# Mutating a minibinder against a DUF4440 protein

The target is a bacterial DUF4440 domain-containing protein.

Target sequence: MTRASCEPARTTDPDLVAIRDELASREPVFHRPEWGTTRADFDRMLAGCFWETGASGRRYSRAFVLDELERRYASPPLDDDWESCDFHCQRLADDLYLLTYSLRQGARETRRSTIWQRAGSEWKIVFHQGTIVQDA

Starting binder, a 93-residue minibinder: GYIEDEDEYKSIYKWAKREYERHKRKAERIEKNLTKENLKKLKKMDEFSNRLYKDALNQIKRTSGVLQEKFKKLAIDVLELIFYIKRLIKRLQ

Backbone model:
Amino acid sequence: MTRASCEPARTTDPDLVAIRDELASREPVFHRPEWGTTRADFDRMLAGCFWETGASGRRYSRAFVLDELERRYASPPLDDDWESCDFHCQRLADDLYLLTYSLRQGARETRRSTIWQRAGSEWKIVFHQGTIVQDA
Amino acid sequence: GYIEDEDEYKSIYKWAKREYERHKRKAERIEKNLTKENLKKLKKMDEFSNRLYKDALNQIKRTSGVLQEKFKKLAIDVLELIFYIKRLIKRLQ
Repeated sequence: MTRASCEPARTTDPDLVAIRDELASREPVFHRPEWGTTRADFDRMLAGCFWETGASGRRYSRAFVLDELERRYASPPLDDDWESCDFHCQRLADDLYLLTYSLRQGARETRRSTIWQRAGSEWKIVFHQGTIVQDA
Repeated sequence: GYIEDEDEYKSIYKWAKREYERHKRKAERIEKNLTKENLKKLKKMDEFSNRLYKDALNQIKRTSGVLQEKFKKLAIDVLELIFYIKRLIKRLQ
């Protein structure tokens, strides 16, 4: 049995392709300054109930994430070498979507899961988690 | 996650250290039976190790204290691994 035989077939429903592409244009969130670089910007992007799990397994509260992002953007960062691909979108409920994708940052690859909520004309992040891909 | 705090950098260090050790063991196994069938694999290992080295240098810039010293040591170790892998490639060419 090869590793390829356990891979899911991940085809985005045609009705969701436009939403997938719109959400993909926002990911990886906080690495795209065109969507915002200030605490106020980040606060608008995060739902009130937002929290995330890091690749370390540590859980981070909304307030902690906002504090850390503000500190990071107070200094000009070095450009990160990143590339995203393999986006898939599924509807979990009305106005609630799961977006999954792969992110490479240098040598490290992670699988990302973001739960997005459409709130009127805005998109807000409800949850995010990344998992480090071990070498196949 | 979105966060790159000290705990996430510790997690990145553990992953990178494990990748270094895994590649080192793989190179040592290949050396024991060095054949041209392994050339493609060695070249892929070289490419990955160079990316891992560049990552370690970046993590040095973003860390301090004991963790930074660990990344400095890792960068040296990975560089030595790169030279080792390149020597194996040269022996097959």

All structures and binding effects here are computed estimates that only experiments could confirm.

## The binder's N-terminal loop

Where does the p.Asp5Pro mutant land relative to the starting binder? Above it, in the prediction, so it becomes the parent sequence. In the binder's opening loop, Asp5 forms a salt bridge with target Arg58 and a hydrogen bond with target Tyr60. Proline gives up both and rests against the target's Tyr60 and Phe64. Nearby, binder Ile3 reaches target Leu69, and binder Glu4 trades its salt bridge with target Arg72 for one with Arg108. Proline's nonpolar ring probably suits this aromatic surface while stiffening the loop.

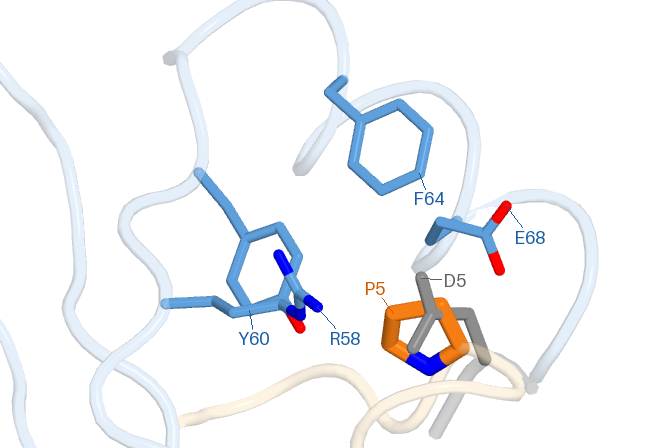
The p.Asp5Pro site, with the old side chain in gray, the new one in orange, and target Arg58, Tyr60, Phe64 and Glu68 in blue. Throughout, dashed lines are the polar contacts of just the one model drawn; the discussion ignores those that don't recur across predictions.

Is p.Gly1Leu an upgrade? No, it is a large predicted downgrade. The backbone of binder Gly1 hydrogen-bonds to target Arg112 and to the backbone of strand residue Thr53. Leucine engages target Glu52 instead, while binder Tyr2 and Ile3 lose their backbone bonds to that glutamate. A side chain here seems to disturb how the loop lies along the strand.

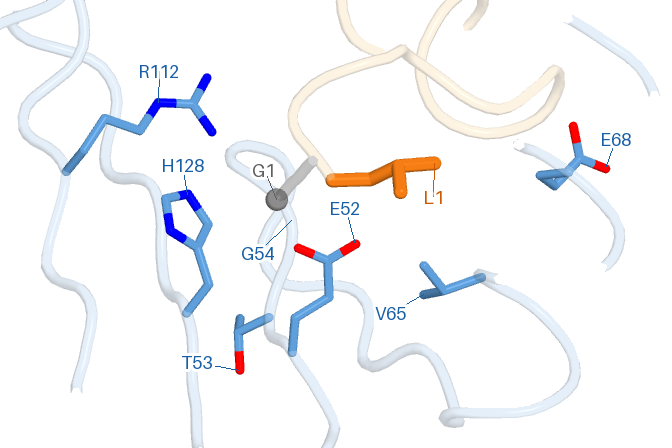
The p.Gly1Leu site with target Glu52, Thr53 and Arg112.

Does p.Pro5Val reduce how well the binder is predicted to hold the target? Yes, the modelled hold is reduced. Valine keeps proline's contacts with target Tyr60 and Phe64 and adds Glu68, but the binder loses Gly1's bond to target Thr53 and Glu4's salt bridge with target Arg108. Since both side chains are nonpolar, proline's advantage may lie in constraining the backbone.

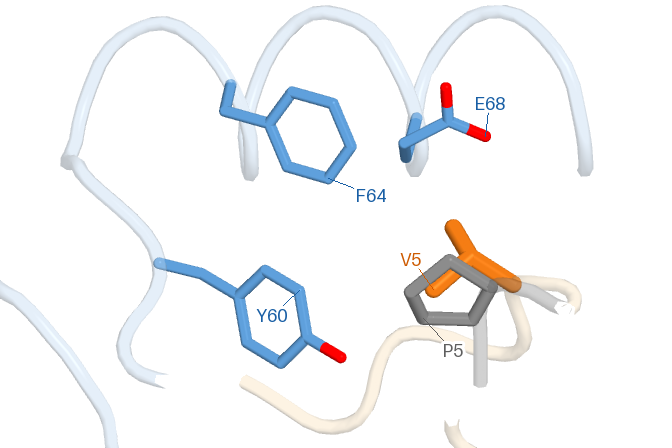
The p.Pro5Val site with target Tyr60, Phe64 and Glu68.

Does p.Ile3Tyr make this a better binder? No, a far worse one by prediction. Binder Ile3 nestles among target Tyr60 and helix residues Phe64, Val65, Glu68 and Leu69, with its backbone bonded to target Glu52. Tyrosine lies against the target's Phe30, Leu69 and Arg72 instead, the binder shifts, and its Gly1 loses its hydrogen bonds. The ring is probably too large for the isoleucine's niche.

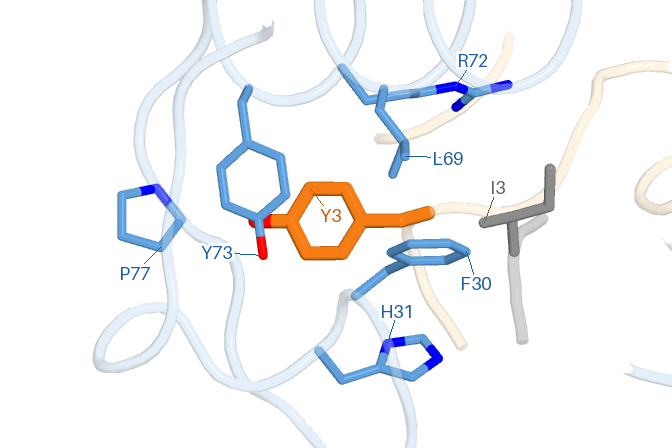
The p.Ile3Tyr site, with the old binder overlaid on the new pose, near target Phe30, Leu69 and Arg72.

## The faces of the binder's helices

Is p.Glu8Pro something I'd regret ordering? Probably, as predicted binding gets much worse. Glu8, in the binder's first helix, lies against target Gly54, Ser56 and Tyr60. It hydrogen-bonds to the backbone of target Ala55 and Ser56 and to the Ser56 and Tyr60 side chains. The proline mutant cannot be placed reliably on the target. Proline cannot supply that polar network, and it may also distort the helix.

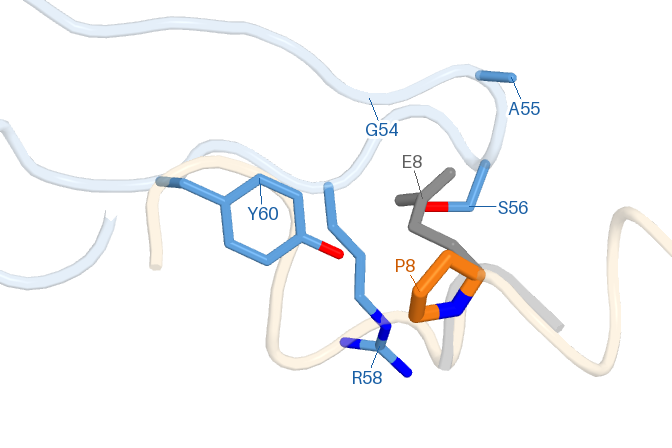
The p.Glu8Pro mutant overlaid on the parent's pose, with target Ala55, Ser56 and Tyr60.

Where does the p.Trp15Leu mutant land relative to the parent sequence? Far below it, as modelled. Further along the first helix, Trp15 covers target Ala107, Arg108 and Ile132 and hydrogen-bonds to the backbone of target Val133. With leucine, no dependable bound arrangement emerges. Leucine is hydrophobic too, but it lacks tryptophan's broad face and ring NH, and either could matter.

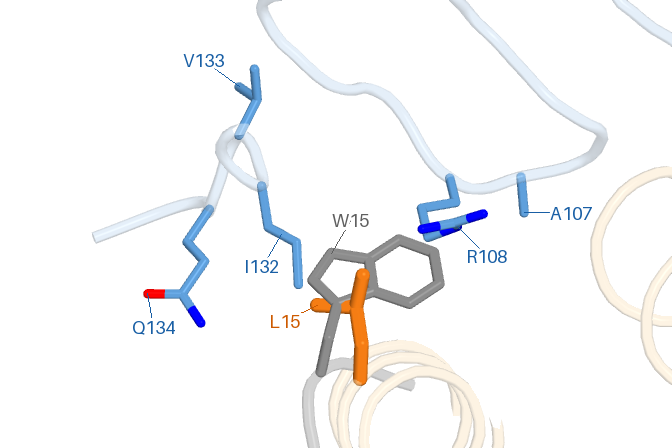
The p.Trp15Leu site with target Ala107, Arg108, Ile132 and Val133.

Is p.Leu52Lys an upgrade? No, the prediction is a steep downgrade. Leu52, in the binder's second helix, touches Ala107 in a target loop. With lysine, the binder's position becomes uncertain. A charged group is probably a poor partner for alanine's methyl, especially with positive target Arg108 next door.

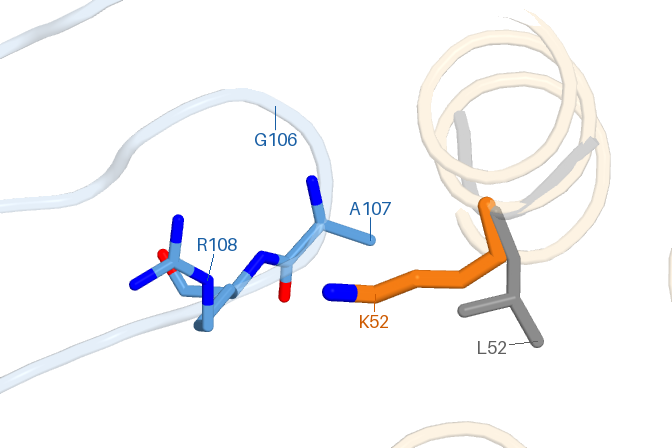
The p.Leu52Lys mutant overlaid on the parent's pose, with target Gly106, Ala107 and Arg108.

Does p.Glu8Ala loosen the binder's predicted hold? Yes, greatly. Alanine removes the carboxylate that bonds to target Ala55, Ser56 and Tyr60, and again no trustworthy placement appears. Alanine is comfortable in helices, so this suggests that losing the glutamate is enough to do the damage, even without proline's strain.

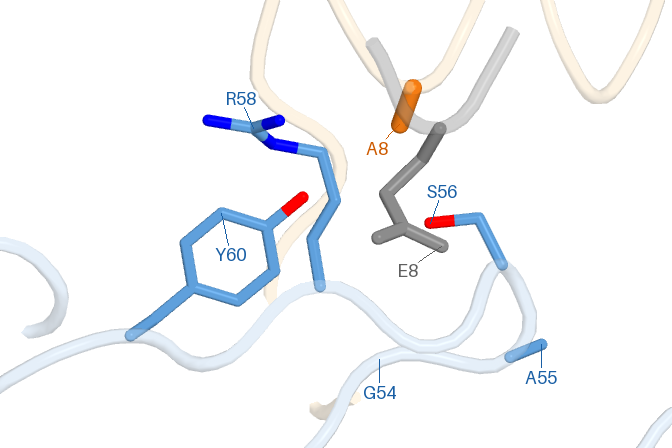
The p.Glu8Ala site with target Ala55, Ser56 and Tyr60.

## The loop and its flanking helices

Does p.Ile3Val make this a better binder? No, it is predicted to be much worse. Valine touches the same target residues as isoleucine, from Tyr60 to Leu69, and keeps the backbone bond to target Glu52. Binder Tyr2 loses a backbone bond to target Arg72, but the contacts hardly explain so large a drop. Being one carbon shorter, valine may fill the niche less snugly.

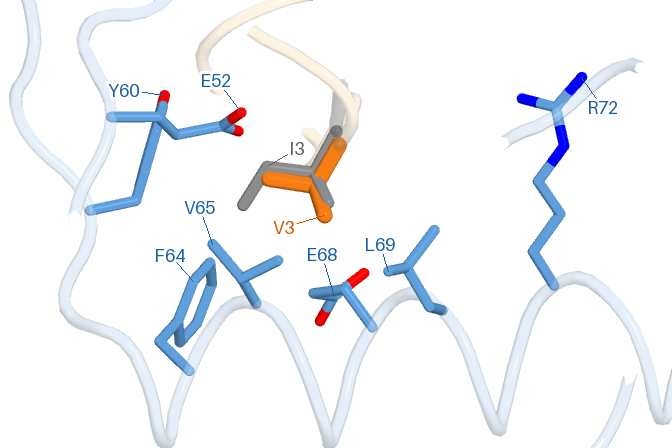
The p.Ile3Val site with target Tyr60, Phe64, Val65, Glu68 and Leu69.

Would I regret ordering p.Lys40Glu? Not really, since predicted binding is about unchanged, and the parent sequence stays as it is. Neither lysine nor glutamate at this position in the binder's second helix makes lasting contact with the target, which probably explains why reversing the charge matters so little.

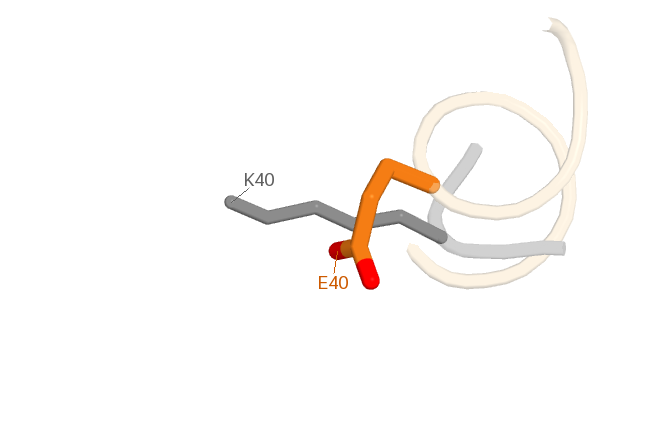
The p.Lys40Glu site, with no target residue near enough to be drawn.

Where does p.Gly1Ser + p.Pro5Asp + p.Arg62Lys land relative to the parent sequence? Far below it in the prediction. Binder Ser1 touches target Gly54 but lacks glycine's bonds to target Thr53 and Arg112. Binder Asp5 regains its polar contacts with target Arg58 and Tyr60 at the expense of proline's nonpolar ones. In the second helix, Lys62 grazes target Leu78, where arginine had no stable partner. Binder Ile3 also loses its bond to target Glu52. Earlier mutants make both loop mutations suspects, but the blame cannot be divided.

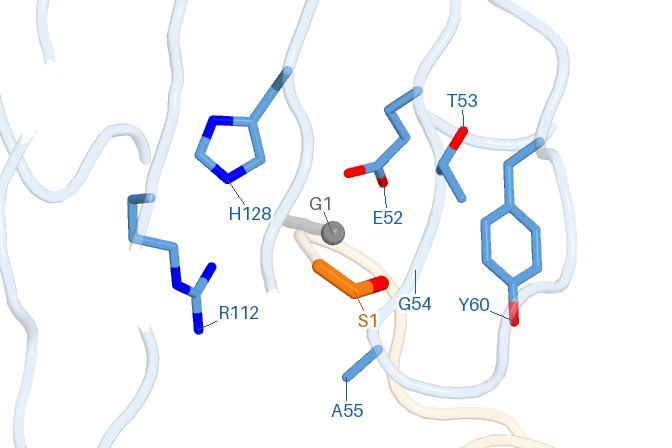
The p.Gly1Ser site with target Thr53, Gly54 and Arg112.

Is p.Ile3Glu an upgrade? No, it is a major computed downgrade. Isoleucine's snug contact with target Phe64, Val65 and Leu69 gives way to a complex that cannot be modelled with confidence. A carboxylate is probably unwelcome in this largely hydrophobic niche, which is also bordered by the target's acidic Glu52 and Glu68.

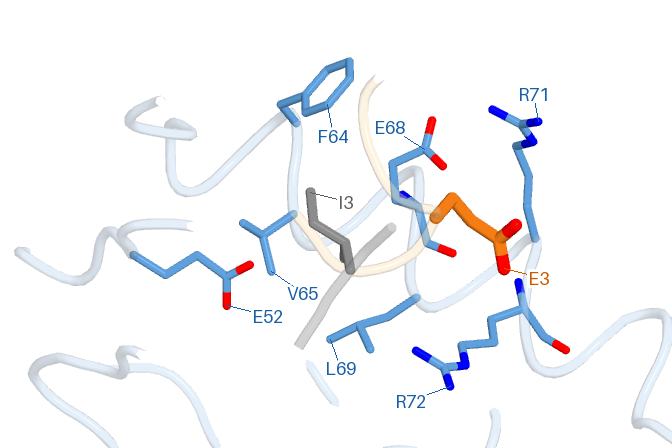
The p.Ile3Glu mutant overlaid on the parent's pose, with target Glu52, Phe64, Val65, Glu68 and Leu69.

If I may ask, does p.Glu8Ser weaken the predicted hold on the target? Yes, by a wide margin. Serine keeps none of glutamate's contacts around target Ser56 and Tyr60. Binder Ser11 also leaves target Ser56, and binder Glu4 and Ile12 leave target Arg108. Together with proline and alanine, this suggests that the site needs glutamate's reach and perhaps its charge, since a short polar group does not suffice.

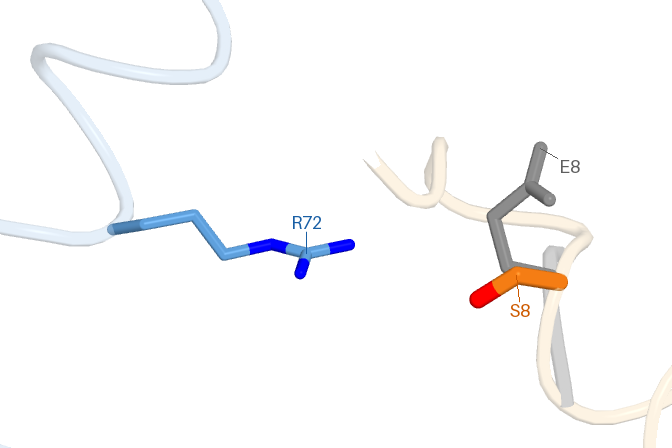
The p.Glu8Ser site, with the old binder overlaid on the new pose and target Arg72 drawn.

Does p.Gly1Asp make this a better binder? No, a much worse one in the model. Aspartate keeps the backbone bond to target Arg112, adds a salt bridge to it and touches target Gly54. However, the bond to target Thr53 disappears, as it does with leucine and serine, and binder Glu4 switches from target Arg108 back to Arg72. A new salt bridge apparently cannot replace the backbone fit that glycine allows.

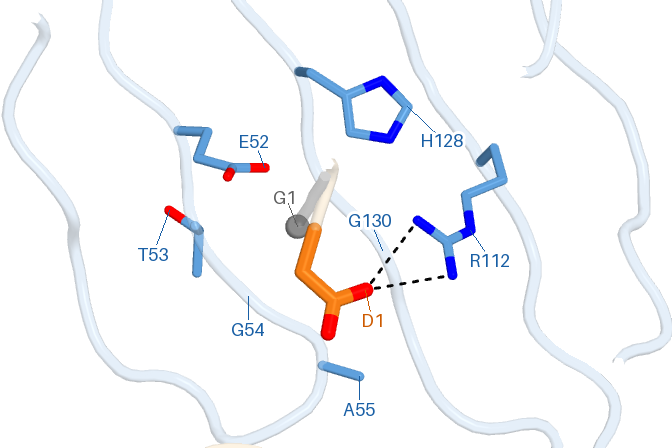
The p.Gly1Asp site with target Thr53, Gly54 and Arg112.

Is p.Ile3Leu an order I'd regret? Probably, because expected binding falls sharply. Leucine still touches target Phe64, Val65, Glu68 and Leu69, but loses Tyr60 and the backbone bond to target Glu52. It matches isoleucine in size and differs in where it branches. With valine also faring poorly, the niche seems to select for both length and shape.

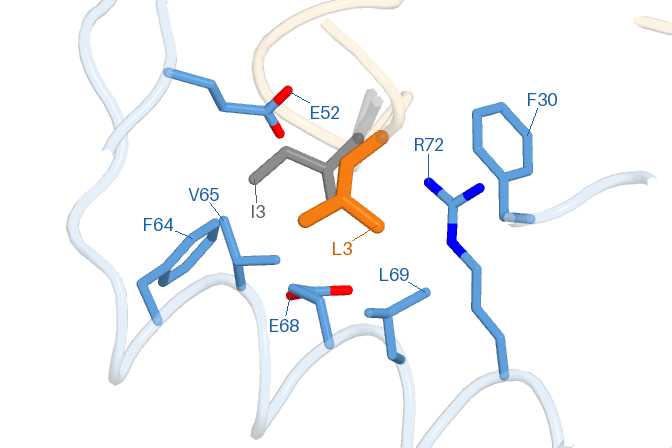
The p.Ile3Leu site with target Glu52, Phe64, Val65, Glu68 and Leu69.

## Around the target's Ala107, Arg108 and Asp135

Where does p.Glu4Arg + p.Lys54Arg + p.Asp55Lys land relative to the parent sequence? Far below it, by prediction. In the parent, loop residue Glu4 pairs with target Arg108. In the binder's second helix, Asp55 touches target Gly106 and bonds to the backbone of target Ala107, while Lys54 has no regular partner. The mutant finds no convincing position on the target. Turning acidic residues positive near Arg108 could cause repulsion, though no mutation is tested alone.

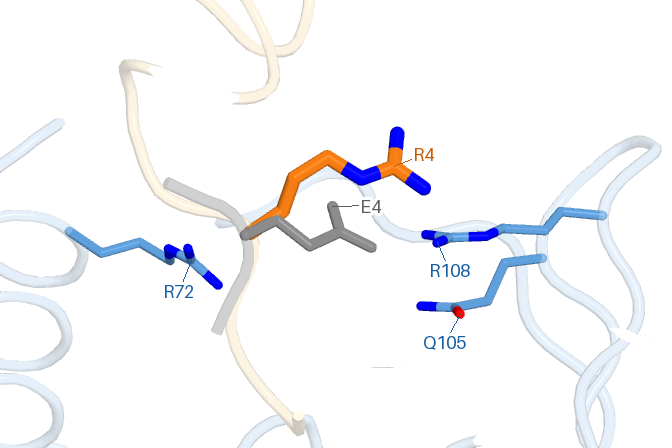
The p.Glu4Arg site with target Arg72, Gln105 and Arg108.

Is p.Glu4Asp + p.Glu19Lys + p.Leu52Ile an upgrade? No, it is a large predicted downgrade, and how the mutant sits on the target is unclear. The mutations shorten the acid that reaches target Arg108, reverse a first-helix charge that lies near the like-charged target Asp135, and reshape the side chain on target Ala107. Each looks mild or even helpful on paper, and the contacts do not reveal which is responsible.

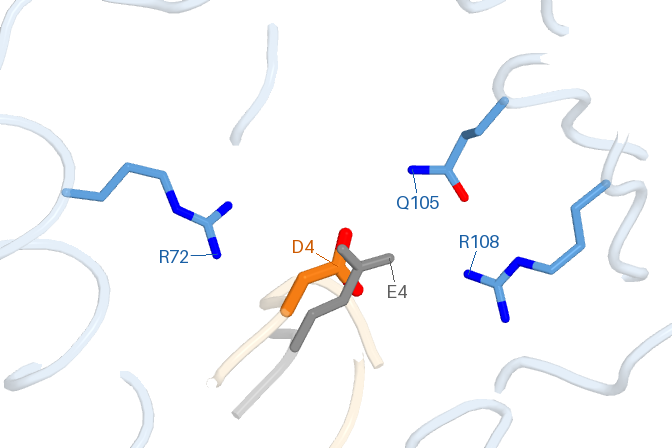
The p.Glu4Asp site with target Arg72, Gln105 and Arg108.

Does p.Ile12Phe reduce the binder's predicted hold? No, the modelled hold becomes firmer, and this mutant is the new parent sequence. Both side chains lie against target Arg108 from the binder's first helix. A flat aromatic ring may cover arginine better and could make a cation–π interaction. Binder Tyr2 gains a hydrogen bond to target Thr114 and Pro5 reaches target Glu68. The gain comes despite lost salt bridges from binder Glu4 to target Arg108 and from binder Asp7 to target Arg58.

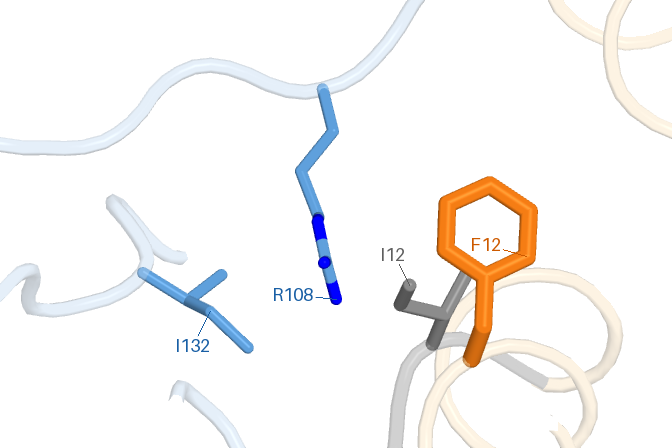
The p.Ile12Phe site with target Arg108 and Ile132.

Does p.Tyr9Arg + p.Arg22Ser + p.Lys41Glu make this a better binder? Yes, the prediction says it does, and all three mutations are carried forward. Binder positions 9 and 41, in the first and second helix respectively, have no persistent target contact before or after. In the first helix, Ser22 gives up arginine's salt bridge with target Asp135. Elsewhere, binder Asp7 regains target Arg58 and binder Trp15 gains contact with target Ile132, while the bond from Tyr2 to target Thr114 goes. The benefit may be indirect, and no single mutation can claim it.

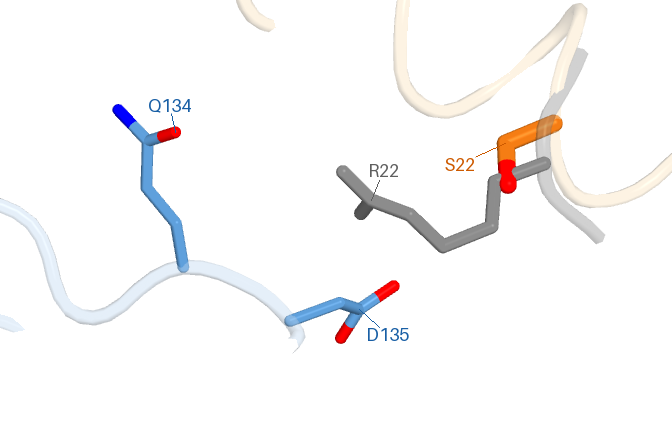
The p.Arg22Ser site with target Gln134 and Asp135.

## What this target wants from a binder

The best design overall carries p.Asp5Pro + p.Tyr9Arg + p.Ile12Phe + p.Arg22Ser + p.Lys41Glu. It is predicted to bind far better than the starting binder, and its interface is modelled with confidence.

Final binder: GYIEPEDERKSFYKWAKREYESHKRKAERIEKNLTKENLKELKKMDEFSNRLYKDALNQIKRTSGVLQEKFKKLAIDVLELIFYIKRLIKRLQ

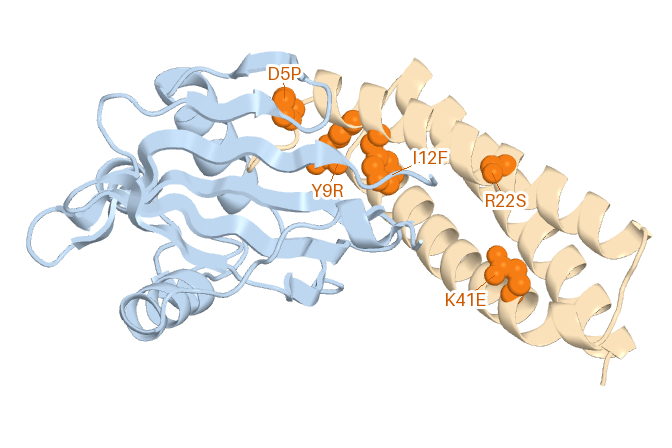
The whole final complex, with the target in pale blue, the binder in pale orange, and side chains that differ from the start as orange spheres.

In the binder's opening loop, the predictions favor Gly1 for backbone pairing with target Thr53, Ile3 for the niche formed by target Tyr60, Phe64, Val65 and Leu69, and a rigid Pro5 against that niche's aromatic residues. Binder Tyr2, never mutated here, lies among target Val29, Phe30, Phe50, Ile125 and His128.

In the helices, they favor the long, acidic Glu8 for hydrogen bonds around target Ser56 and Tyr60, aromatic Phe12 and Trp15 over target Arg108 and its neighbors, and nonpolar Leu52 on target Ala107. Binder Asp55 also bonds to that target loop, although its contribution is not isolated.

The predictions argue against adding a side chain at binder position 1, making even conservative swaps at 3, shrinking 8 or 15, and placing lysine at 52. Charge reversal is tolerated at position 40, away from the target. Throughout, they tend to favor close shape fit and intact hydrogen bonds to the backbone over extra salt bridges.